# Side-chain replacements in a minibinder against a GTP cyclohydrolase 1 type 2 homolog

A lone tryptophan sits in a loop at the chosen site on a GTP cyclohydrolase 1 type 2 homolog from Tissierellia. The site also includes a strand leading into an acidic loop, and a helix presenting aspartate, tyrosine, leucine and asparagine. The binder is a helical protein of 74 residues. All structures and binding effects described here are computed, not measured, and may be mistaken.

Target sequence: MNISDLMKKLEEFYPLNTQMSWDNSGLQIGDLNSDVKKVHICLDIEEFQINRAIEYGCNTIITHHPLFMSGIKSIEKSGFYYKVIKKALDYKITILSYHTPFDTSVFGMKNFFLSEYAIGEIKNLAVEEGQNFGIVFDVQDVKIKEIIGILSKNFSKYGYDNPSNYMTLYGEDEKVIKRIGYLGGSGASFIDYAILNDVDLYLTGDIKYHDAQHAYRNGLSILDLTHGMSEIHFVDIMAKKISDIGLQVSKDYFTFDKLNIDL

Starting binder sequence: MKYDLSSNEEIGKLVKELNEFLESGKEGEFSELFNEVIEEGNKDEKGRELMEEFVRQSAKYPLVKKKFREYVNQ

Co-folded model of the target and the binder:
Amino acid sequence: MNISDLMKKLEEFYPLNTQMSWDNSGLQIGDLNSDVKKVHICLDIEEFQINRAIEYGCNTIITHHPLFMSGIKSIEKSGFYYKVIKKALDYKITILSYHTPFDTSVFGMKNFFLSEYAIGEIKNLAVEEGQNFGIVFDVQDVKIKEIIGILSKNFSKYGYDNPSNYMTLYGEDEKVIKRIGYLGGSGASFIDYAILNDVDLYLTGDIKYHDAQHAYRNGLSILDLTHGMSEIHFVDIMAKKISDIGLQVSKDYFTFDKLNIDL
Amino acid sequence: MKYDLSSNEEIGKLVKELNEFLESGKEGEFSELFNEVIEEGNKDEKGRELMEEFVRQSAKYPLVKKKFREYVNQ
């Protein structure tokens, strides 16, 4: 199958027309008529990801975060964009990104493993540009520290050494909770939706000081997972979709969060 | 629309009126105004700040909060 055929199959799960007006999901670079050999899945594009794709025999890369989000003003030889674009073109690598269509799909980012503990219906957390982001669900009464333990065990499989060291709890770990909200990525803008839903614990990334203060003043606890950790299941979910289509796949769990070292 | 939807104070007055419609059983007036704000707030990226403030204000009124939650949870 070619890239166009692959994108048509993925459209069923991650329709590109559902993307936010500021997003750039879809083809980033490459040839729609190119035959797909093997697909490399990662969260972000970097030159070393192209190197790994070449090493694994991949001619296609799928990321969550687009290579191009805003306009490029120049392509200078020593810069990031020159290195990535030149190598992708030289090795005939196609790069696709499934960003906000993946975030809003029940077959995508919303398929967060903690929802397996749900009692009753899993509901939508928020709405942006008419699309539903995140999830809200009830759980059997549980302490936040037990949730942190469950998350740490799960995230160990993504190559995080001591996953709880990356997390920041804005709250008290002995608090008993009944309702969890989740949004992968930067979820500060949906804090008021978590409050609207009477969420006890909101799991997301990129929480700033005053975001945490606002939530605290409204009785909402936040567990900041970091941006990368909160979205890393993209790699496994997308790899499963590609494998189910009958294509060979490789995975890489690199996130920029992993550059943060405990001093 | 009689409210300036770019003004957080005006959004606060709008939500207060939505609450008054529900308290007085004026469901039609509530729905008309509520849906107009939702439509504008979901129109494009510019509607994001409107929706953020609309959600924040709505959570302060139990009746409006319940209606907004029902809309979001669908």

Each candidate is built from the parent sequence, meaning the best design up to that point, and is compared with it.

## The target helix and neighboring strand

In this model, alanine 59 to isoleucine with lysine 65 to glutamate appears to leave the binder far worse at binding. Binder Ala59, in helix 3, only grazes target Leu196, whereas isoleucine packs against Asp192, Ile195 and Leu196. In helix 4, binder Lys65 forms a salt bridge with target Asp198, and glutamate puts a like charge there instead. Repulsion is a plausible cause, although the replacements are not separated.

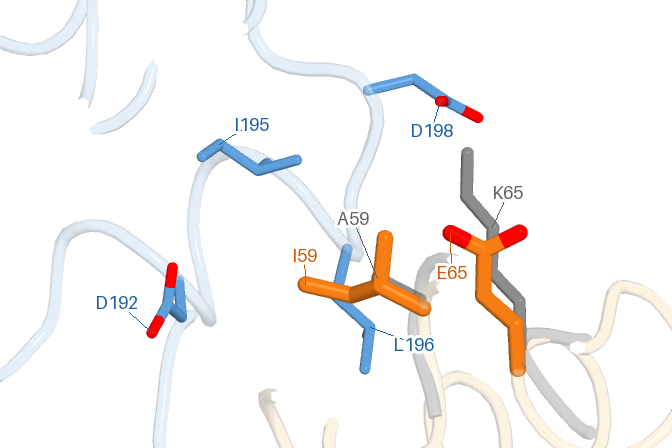
Alanine 59 to isoleucine and lysine 65 to glutamate near target Asp192, Ile195, Leu196 and Asp198, with old side chains gray, new ones orange and target residues blue. Each close-up shows one of several predicted models, with close polar atoms joined by dashes; the text goes by what most predictions agree on, which may be fewer bonds.

If valine 72 to proline is introduced, the predicted result is severe impairment. Binder Val72, in helix 4, packs against target Ala126 and Tyr193, bridging strand and helix. The candidate cannot be placed reliably on the target. Proline lacks the amide hydrogen used in helical hydrogen bonding and may distort this segment.

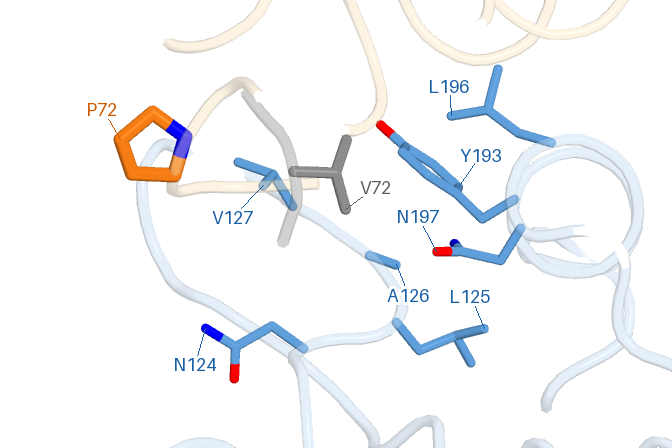
Valine 72 to proline, overlaid on the parent pose, near target Asn124, Ala126 and Tyr193.

Predicted affinity after asparagine 42 to leucine with tyrosine 71 to phenylalanine stands below that of the parent sequence. Binder Asn42, in helix 2, touches target Glu129 and hydrogen-bonds to the Gly130 backbone. Leucine cannot make that bond and lies against Val127 and Glu128 instead. In helix 4, binder Phe71 retains little of the tyrosine's packing on target Val127. Either loss could contribute.

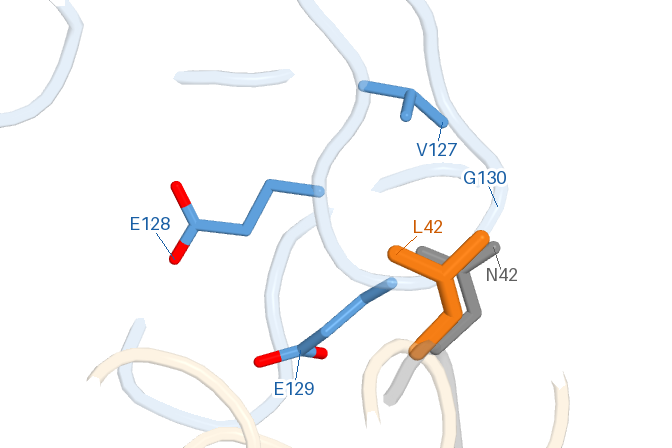
Asparagine 42 to leucine beside target Val127, Glu128, Glu129 and Gly130.

If arginine 48 to tyrosine is tested with methionine 51 to isoleucine, the candidate should come out far behind the parent sequence. In binder helix 3, Arg48 rests on target Glu128 and Met51 only brushes target Tyr193. No dependable binding pose emerges afterward. Removing a positive charge beside a glutamate may matter, as may adding a branched side chain to the helix.

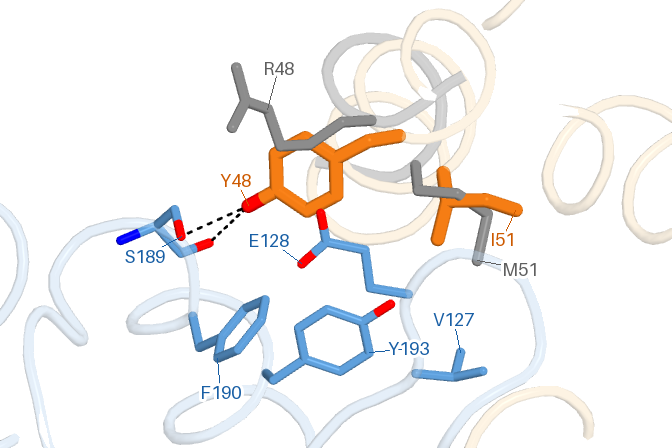
Arginine 48 to tyrosine and methionine 51 to isoleucine near target Glu128, Ser189 and Tyr193.

For arginine 69 to leucine, the computed binding verdict is neutral. Binder Arg69, in helix 4, packs on target Leu196 and Asn197, hydrogen-bonds to the Leu196 backbone and pairs with Asp198, but it also approaches the like charge of Arg179. Leucine keeps only the Leu196 packing. Relief of repulsion may offset the lost polar bonds. The starting design remains the parent sequence.

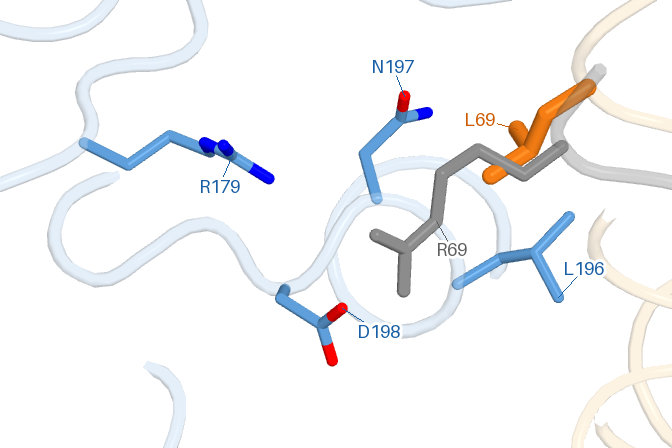
Arginine 69 to leucine near target Arg179, Leu196, Asn197 and Asp198.

Against the parent sequence, valine 72 to isoleucine is computed to bind better. The extra carbon lets this binder residue keep target Ala126 and Tyr193 while also reaching Asn124 and Val127, and binder Ala59 settles against target Leu196. The added packing seems to outweigh hydrogen bonds lost by binder Asn73 and Gln74. Ile72 is carried forward.

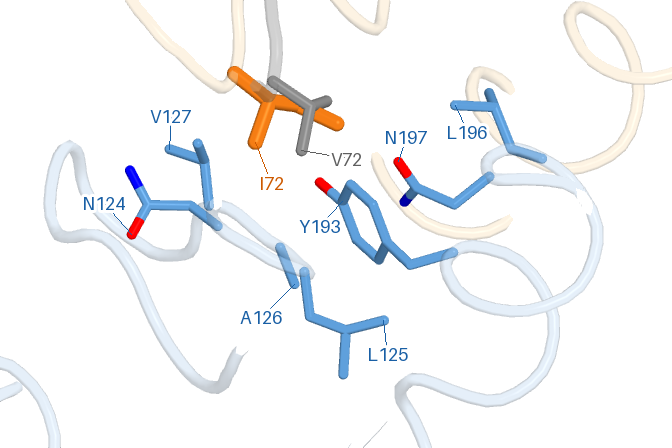
Valine 72 to isoleucine among target Asn124, Ala126, Val127 and Tyr193.

## Binder helices 3 and 4 along the target surface

In the model, alanine 59 to leucine appears to make binding much weaker. Binder Ala59 packs on target Leu196, whereas leucine meets Ile195 instead. Farther away, binder Asn42 loses its hold on target Glu129 and Gly130. The larger side chain probably shifts the binder as a whole, and the new contacts that result do not compensate.

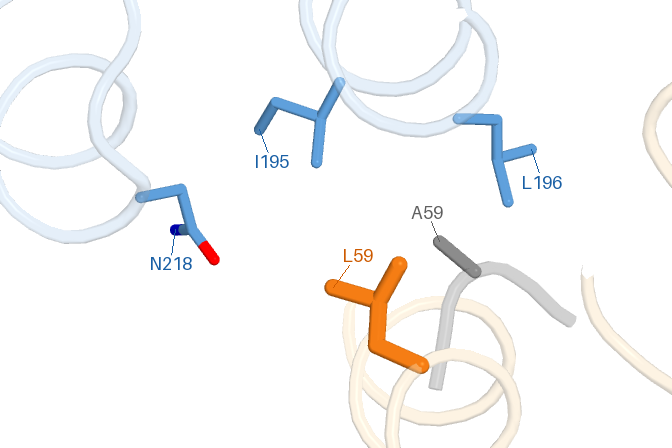
Alanine 59 to leucine near target Ile195, Leu196 and Asn218.

Introducing tyrosine 71 to phenylalanine alone is expected to bring essentially no change. Either binder ring packs on target Val127, so the hydroxyl seems dispensable, although binder Asn42 loses its bond to target Gly130 and binder Ile72 leaves Val127. This points tentatively to Leu42 as the liability in the earlier pair. Tyr71 is retained.

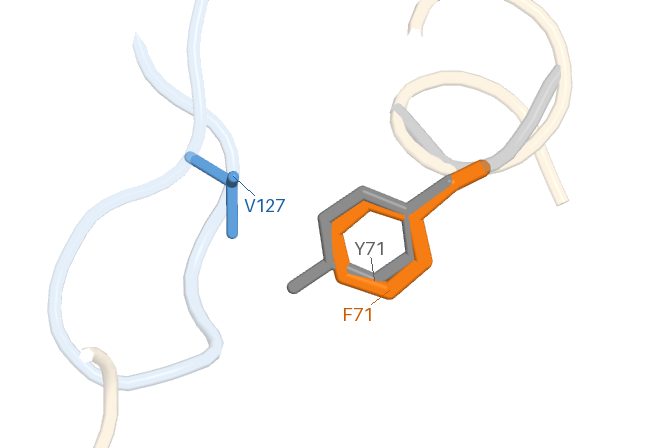
Tyrosine 71 to phenylalanine beside target Val127.

Modelled affinity after valine 55 to tryptophan with arginine 56 to tyrosine falls far below that of the parent sequence. In binder helix 3, Val55 fits against target Asp192, Tyr193 and Leu196, while Arg56 forms a salt bridge with Asp192. The candidate has no well-defined position on the target. Large rings may crowd this closely packed face, and tyrosine cannot supply the charge.

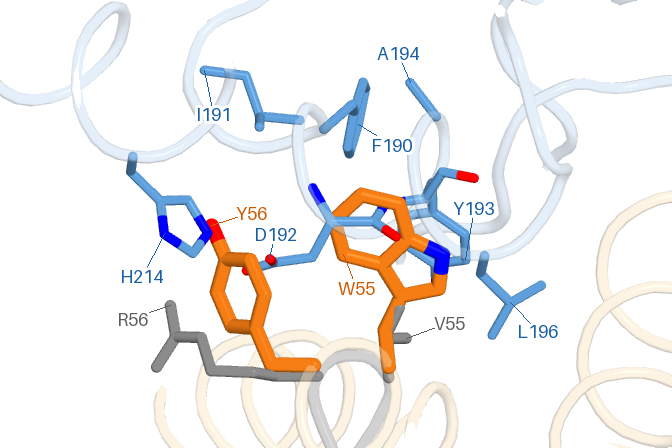
Valine 55 to tryptophan and arginine 56 to tyrosine, overlaid on the parent pose, near target Asp192, Tyr193 and Leu196.

A candidate combining aspartate 44 to lysine with lysine 65 to tyrosine is predicted to finish well behind the parent sequence. Binder Asp44, in a loop, makes only glancing contact with target Ser21 and Glu129, while binder Lys65 lies on target Leu196 and pairs with Asp198. The new binding arrangement is uncertain. Removing the Lys65 charge again accompanies a large loss, but again alongside another replacement.

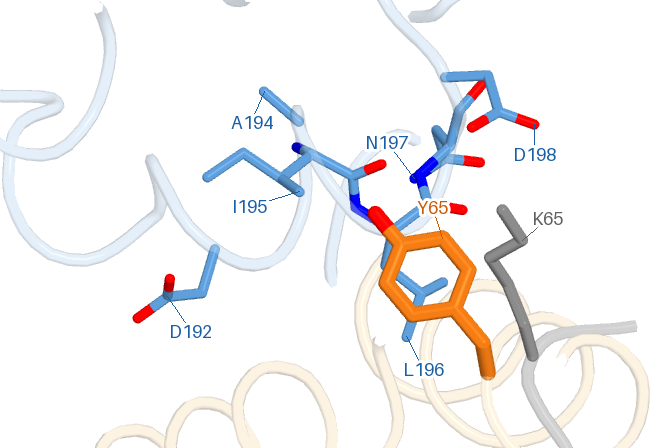
Lysine 65 to tyrosine, overlaid on the parent pose, near target Leu196, Asn197 and Asp198.

## The acidic loop and its surroundings

For asparagine 42 to glutamine with arginine 69 to leucine, the predicted binding verdict is favorable. The longer binder amide keeps hydrogen bonds to the backbone of target Glu129 and Gly130 and adds one to Val127. Binder Leu69 packs on target Leu196 and Asn197, giving up both the Asp198 salt bridge and the proximity to Arg179. Its earlier neutrality hints at a role for glutamine, but that test used a different parent sequence. Both replacements are carried forward.

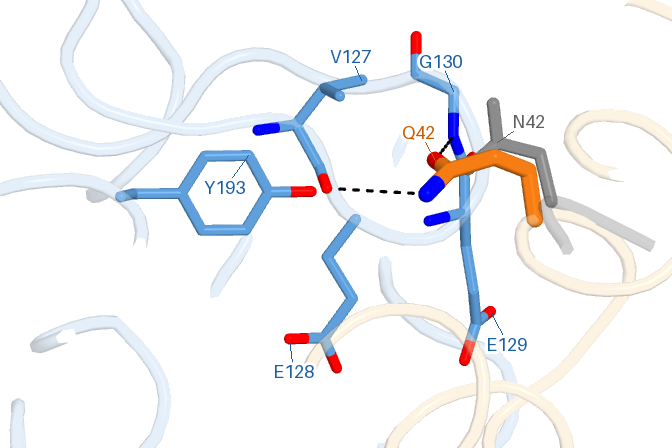
Asparagine 42 to glutamine beside target Val127, Glu128, Glu129 and Gly130.

Relative to this parent sequence, glutamine 42 to asparagine with arginine 48 to lysine is computed to bind better. Binder Asn42 gives up the bond to target Val127 but keeps those to Glu129 and Gly130. Binder Lys48 preserves the salt bridge that arginine makes with target Glu128, packs against that residue and adds a hydrogen bond to Ser189. Lysine may fit this polar spot better, though its effect is not isolated. Binder Ile72 also shifts from target Asn124, Ala126 and Tyr193 to pack on Val127. This candidate becomes the parent sequence.

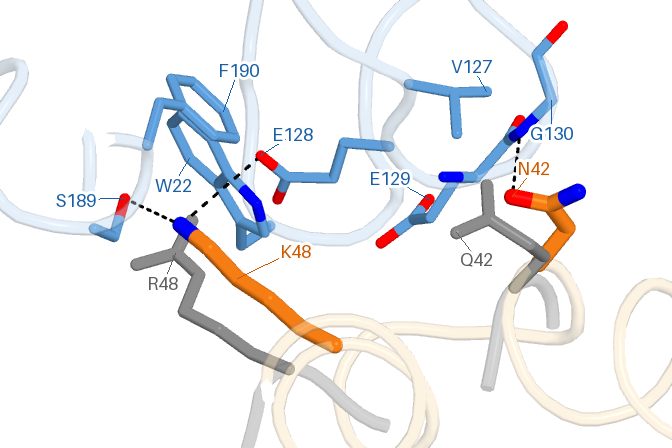
Glutamine 42 to asparagine and arginine 48 to lysine near target Glu128, Glu129, Gly130 and Ser189.

In this model, asparagine 42 to leucine with alanine 59 to serine appears to leave the binder far poorer at binding. Binder Leu42 touches target Glu129 but cannot hydrogen-bond to the loop backbone, and the more polar Ser59 makes only faint contact with target Asp192 and Leu196. Binder Lys48 also loses its bonds to target Glu128 and Ser189. The loop's polar network appears to come apart, though either replacement could be responsible.

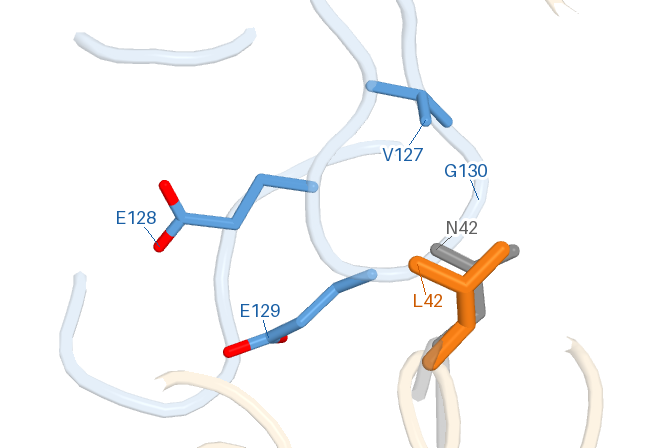
Asparagine 42 to leucine near target Val127, Glu128, Glu129 and Gly130.

## The strand edge and adjoining polar surface

If isoleucine 72 to threonine is introduced, binding is expected to be impaired. Binder Ile72 packs on target Val127 while its backbone hydrogen-bonds to Asn124 and Asn132. Threonine keeps only the Asn124 bond. It is branched like isoleucine, but probably too short to preserve the packing.

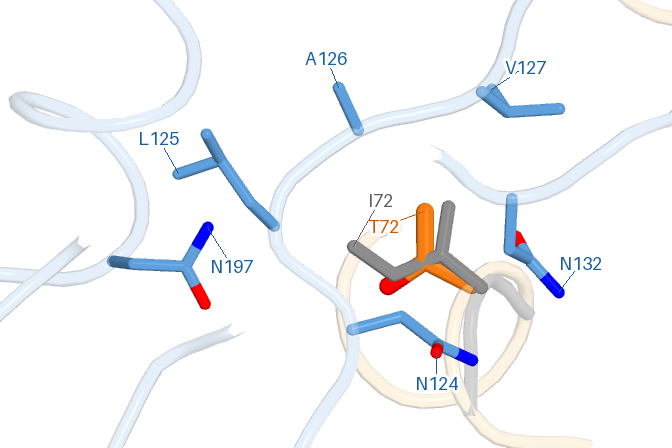
Isoleucine 72 to threonine near target Asn124, Val127 and Asn132.

Computed affinity after lysine 48 to methionine with glutamate 52 to tryptophan stands far below that of the parent sequence. Methionine cannot reproduce the salt bridge from binder Lys48 to target Glu128 and is a poor partner for Ser189. Binder Glu52, in helix 3, only skims target Ser189 and Asp192, and tryptophan adds considerable bulk there. With no trustworthy pose for the candidate, lost charge and crowding both remain possible explanations.

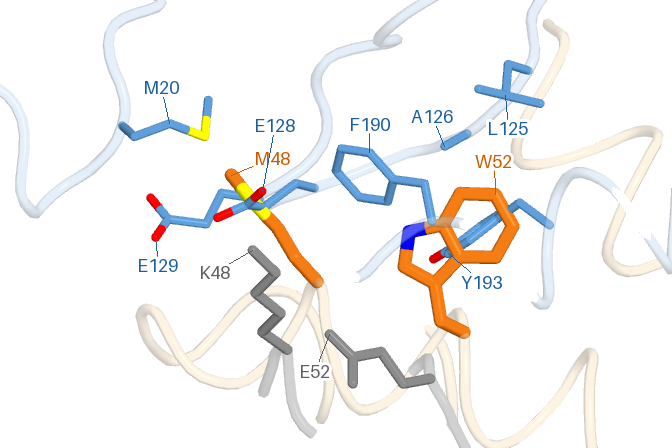
Lysine 48 to methionine and glutamate 52 to tryptophan, overlaid on the parent pose, near target Glu128, Glu129, Phe190 and Tyr193.

If isoleucine 72 to valine is tested, it should come out far behind the parent sequence. Binder Val72 keeps the backbone bond to target Asn124 and packs on Asn124 and Ala126, but loses Val127 and Asn132. Binder Leu69 also loses contact with target Asn197. Shorter reach again seems costly, although the contacts do not explain why valine fares worse than threonine.

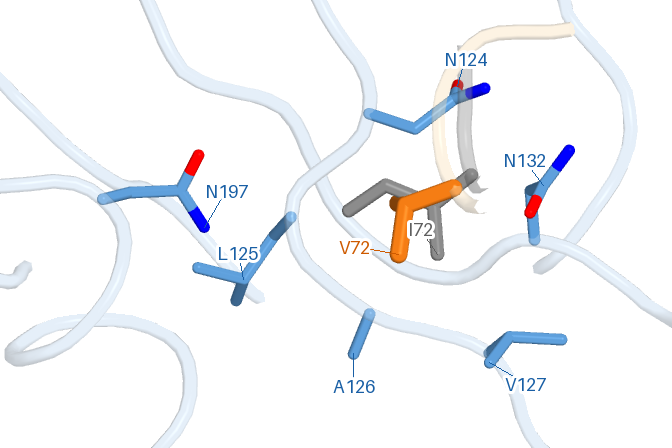
Isoleucine 72 to valine near target Asn124, Ala126, Val127 and Asn132.

## The interface as a whole

The best design differs from the start by arginine 48 to lysine, arginine 69 to leucine and valine 72 to isoleucine. It is predicted to bind far better than the starting design, and its interface is modelled with confidence.

Final binder sequence: MKYDLSSNEEIGKLVKELNEFLESGKEGEFSELFNEVIEEGNKDEKGKELMEEFVRQSAKYPLVKKKFLEYINQ

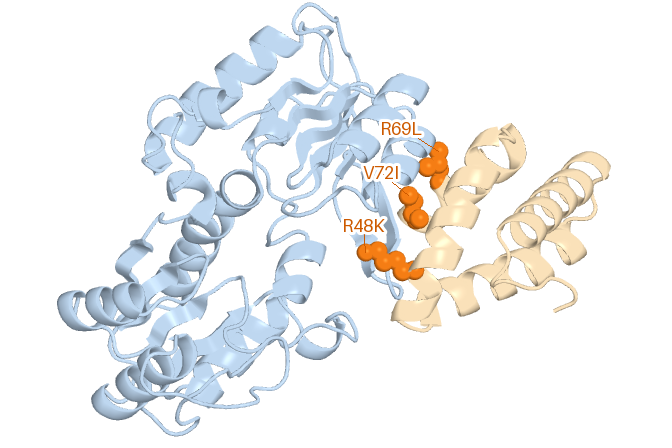
The final complex, with the target pale blue, the binder pale orange and side chains that differ from the start as orange spheres.

The predictions favor a close, largely nonpolar fit around target Tyr193 and Leu196, supplied by binder Val55, Ala59, Phe68 and Leu69, with position 59 kept small. Along the target strand, they favor isoleucine at binder position 72, the only gain traced to a single replacement. Binder position 71 accepts tyrosine or phenylalanine.

Around this patch, the predictions favor polar partners, on evidence drawn from paired replacements. Binder position 42 suits an amide that can bond to the backbone of target Glu129 and Gly130. Positive side chains suit binder positions 48 and 65, facing target Glu128 and Asp198, while the charge at position 69 is dispensable. The changes to avoid, according to these models, are proline or shorter side chains at binder position 72, leucine at 42 or 59, loss of charge at 48 or 65, and new aromatic bulk on the binding face of helix 3.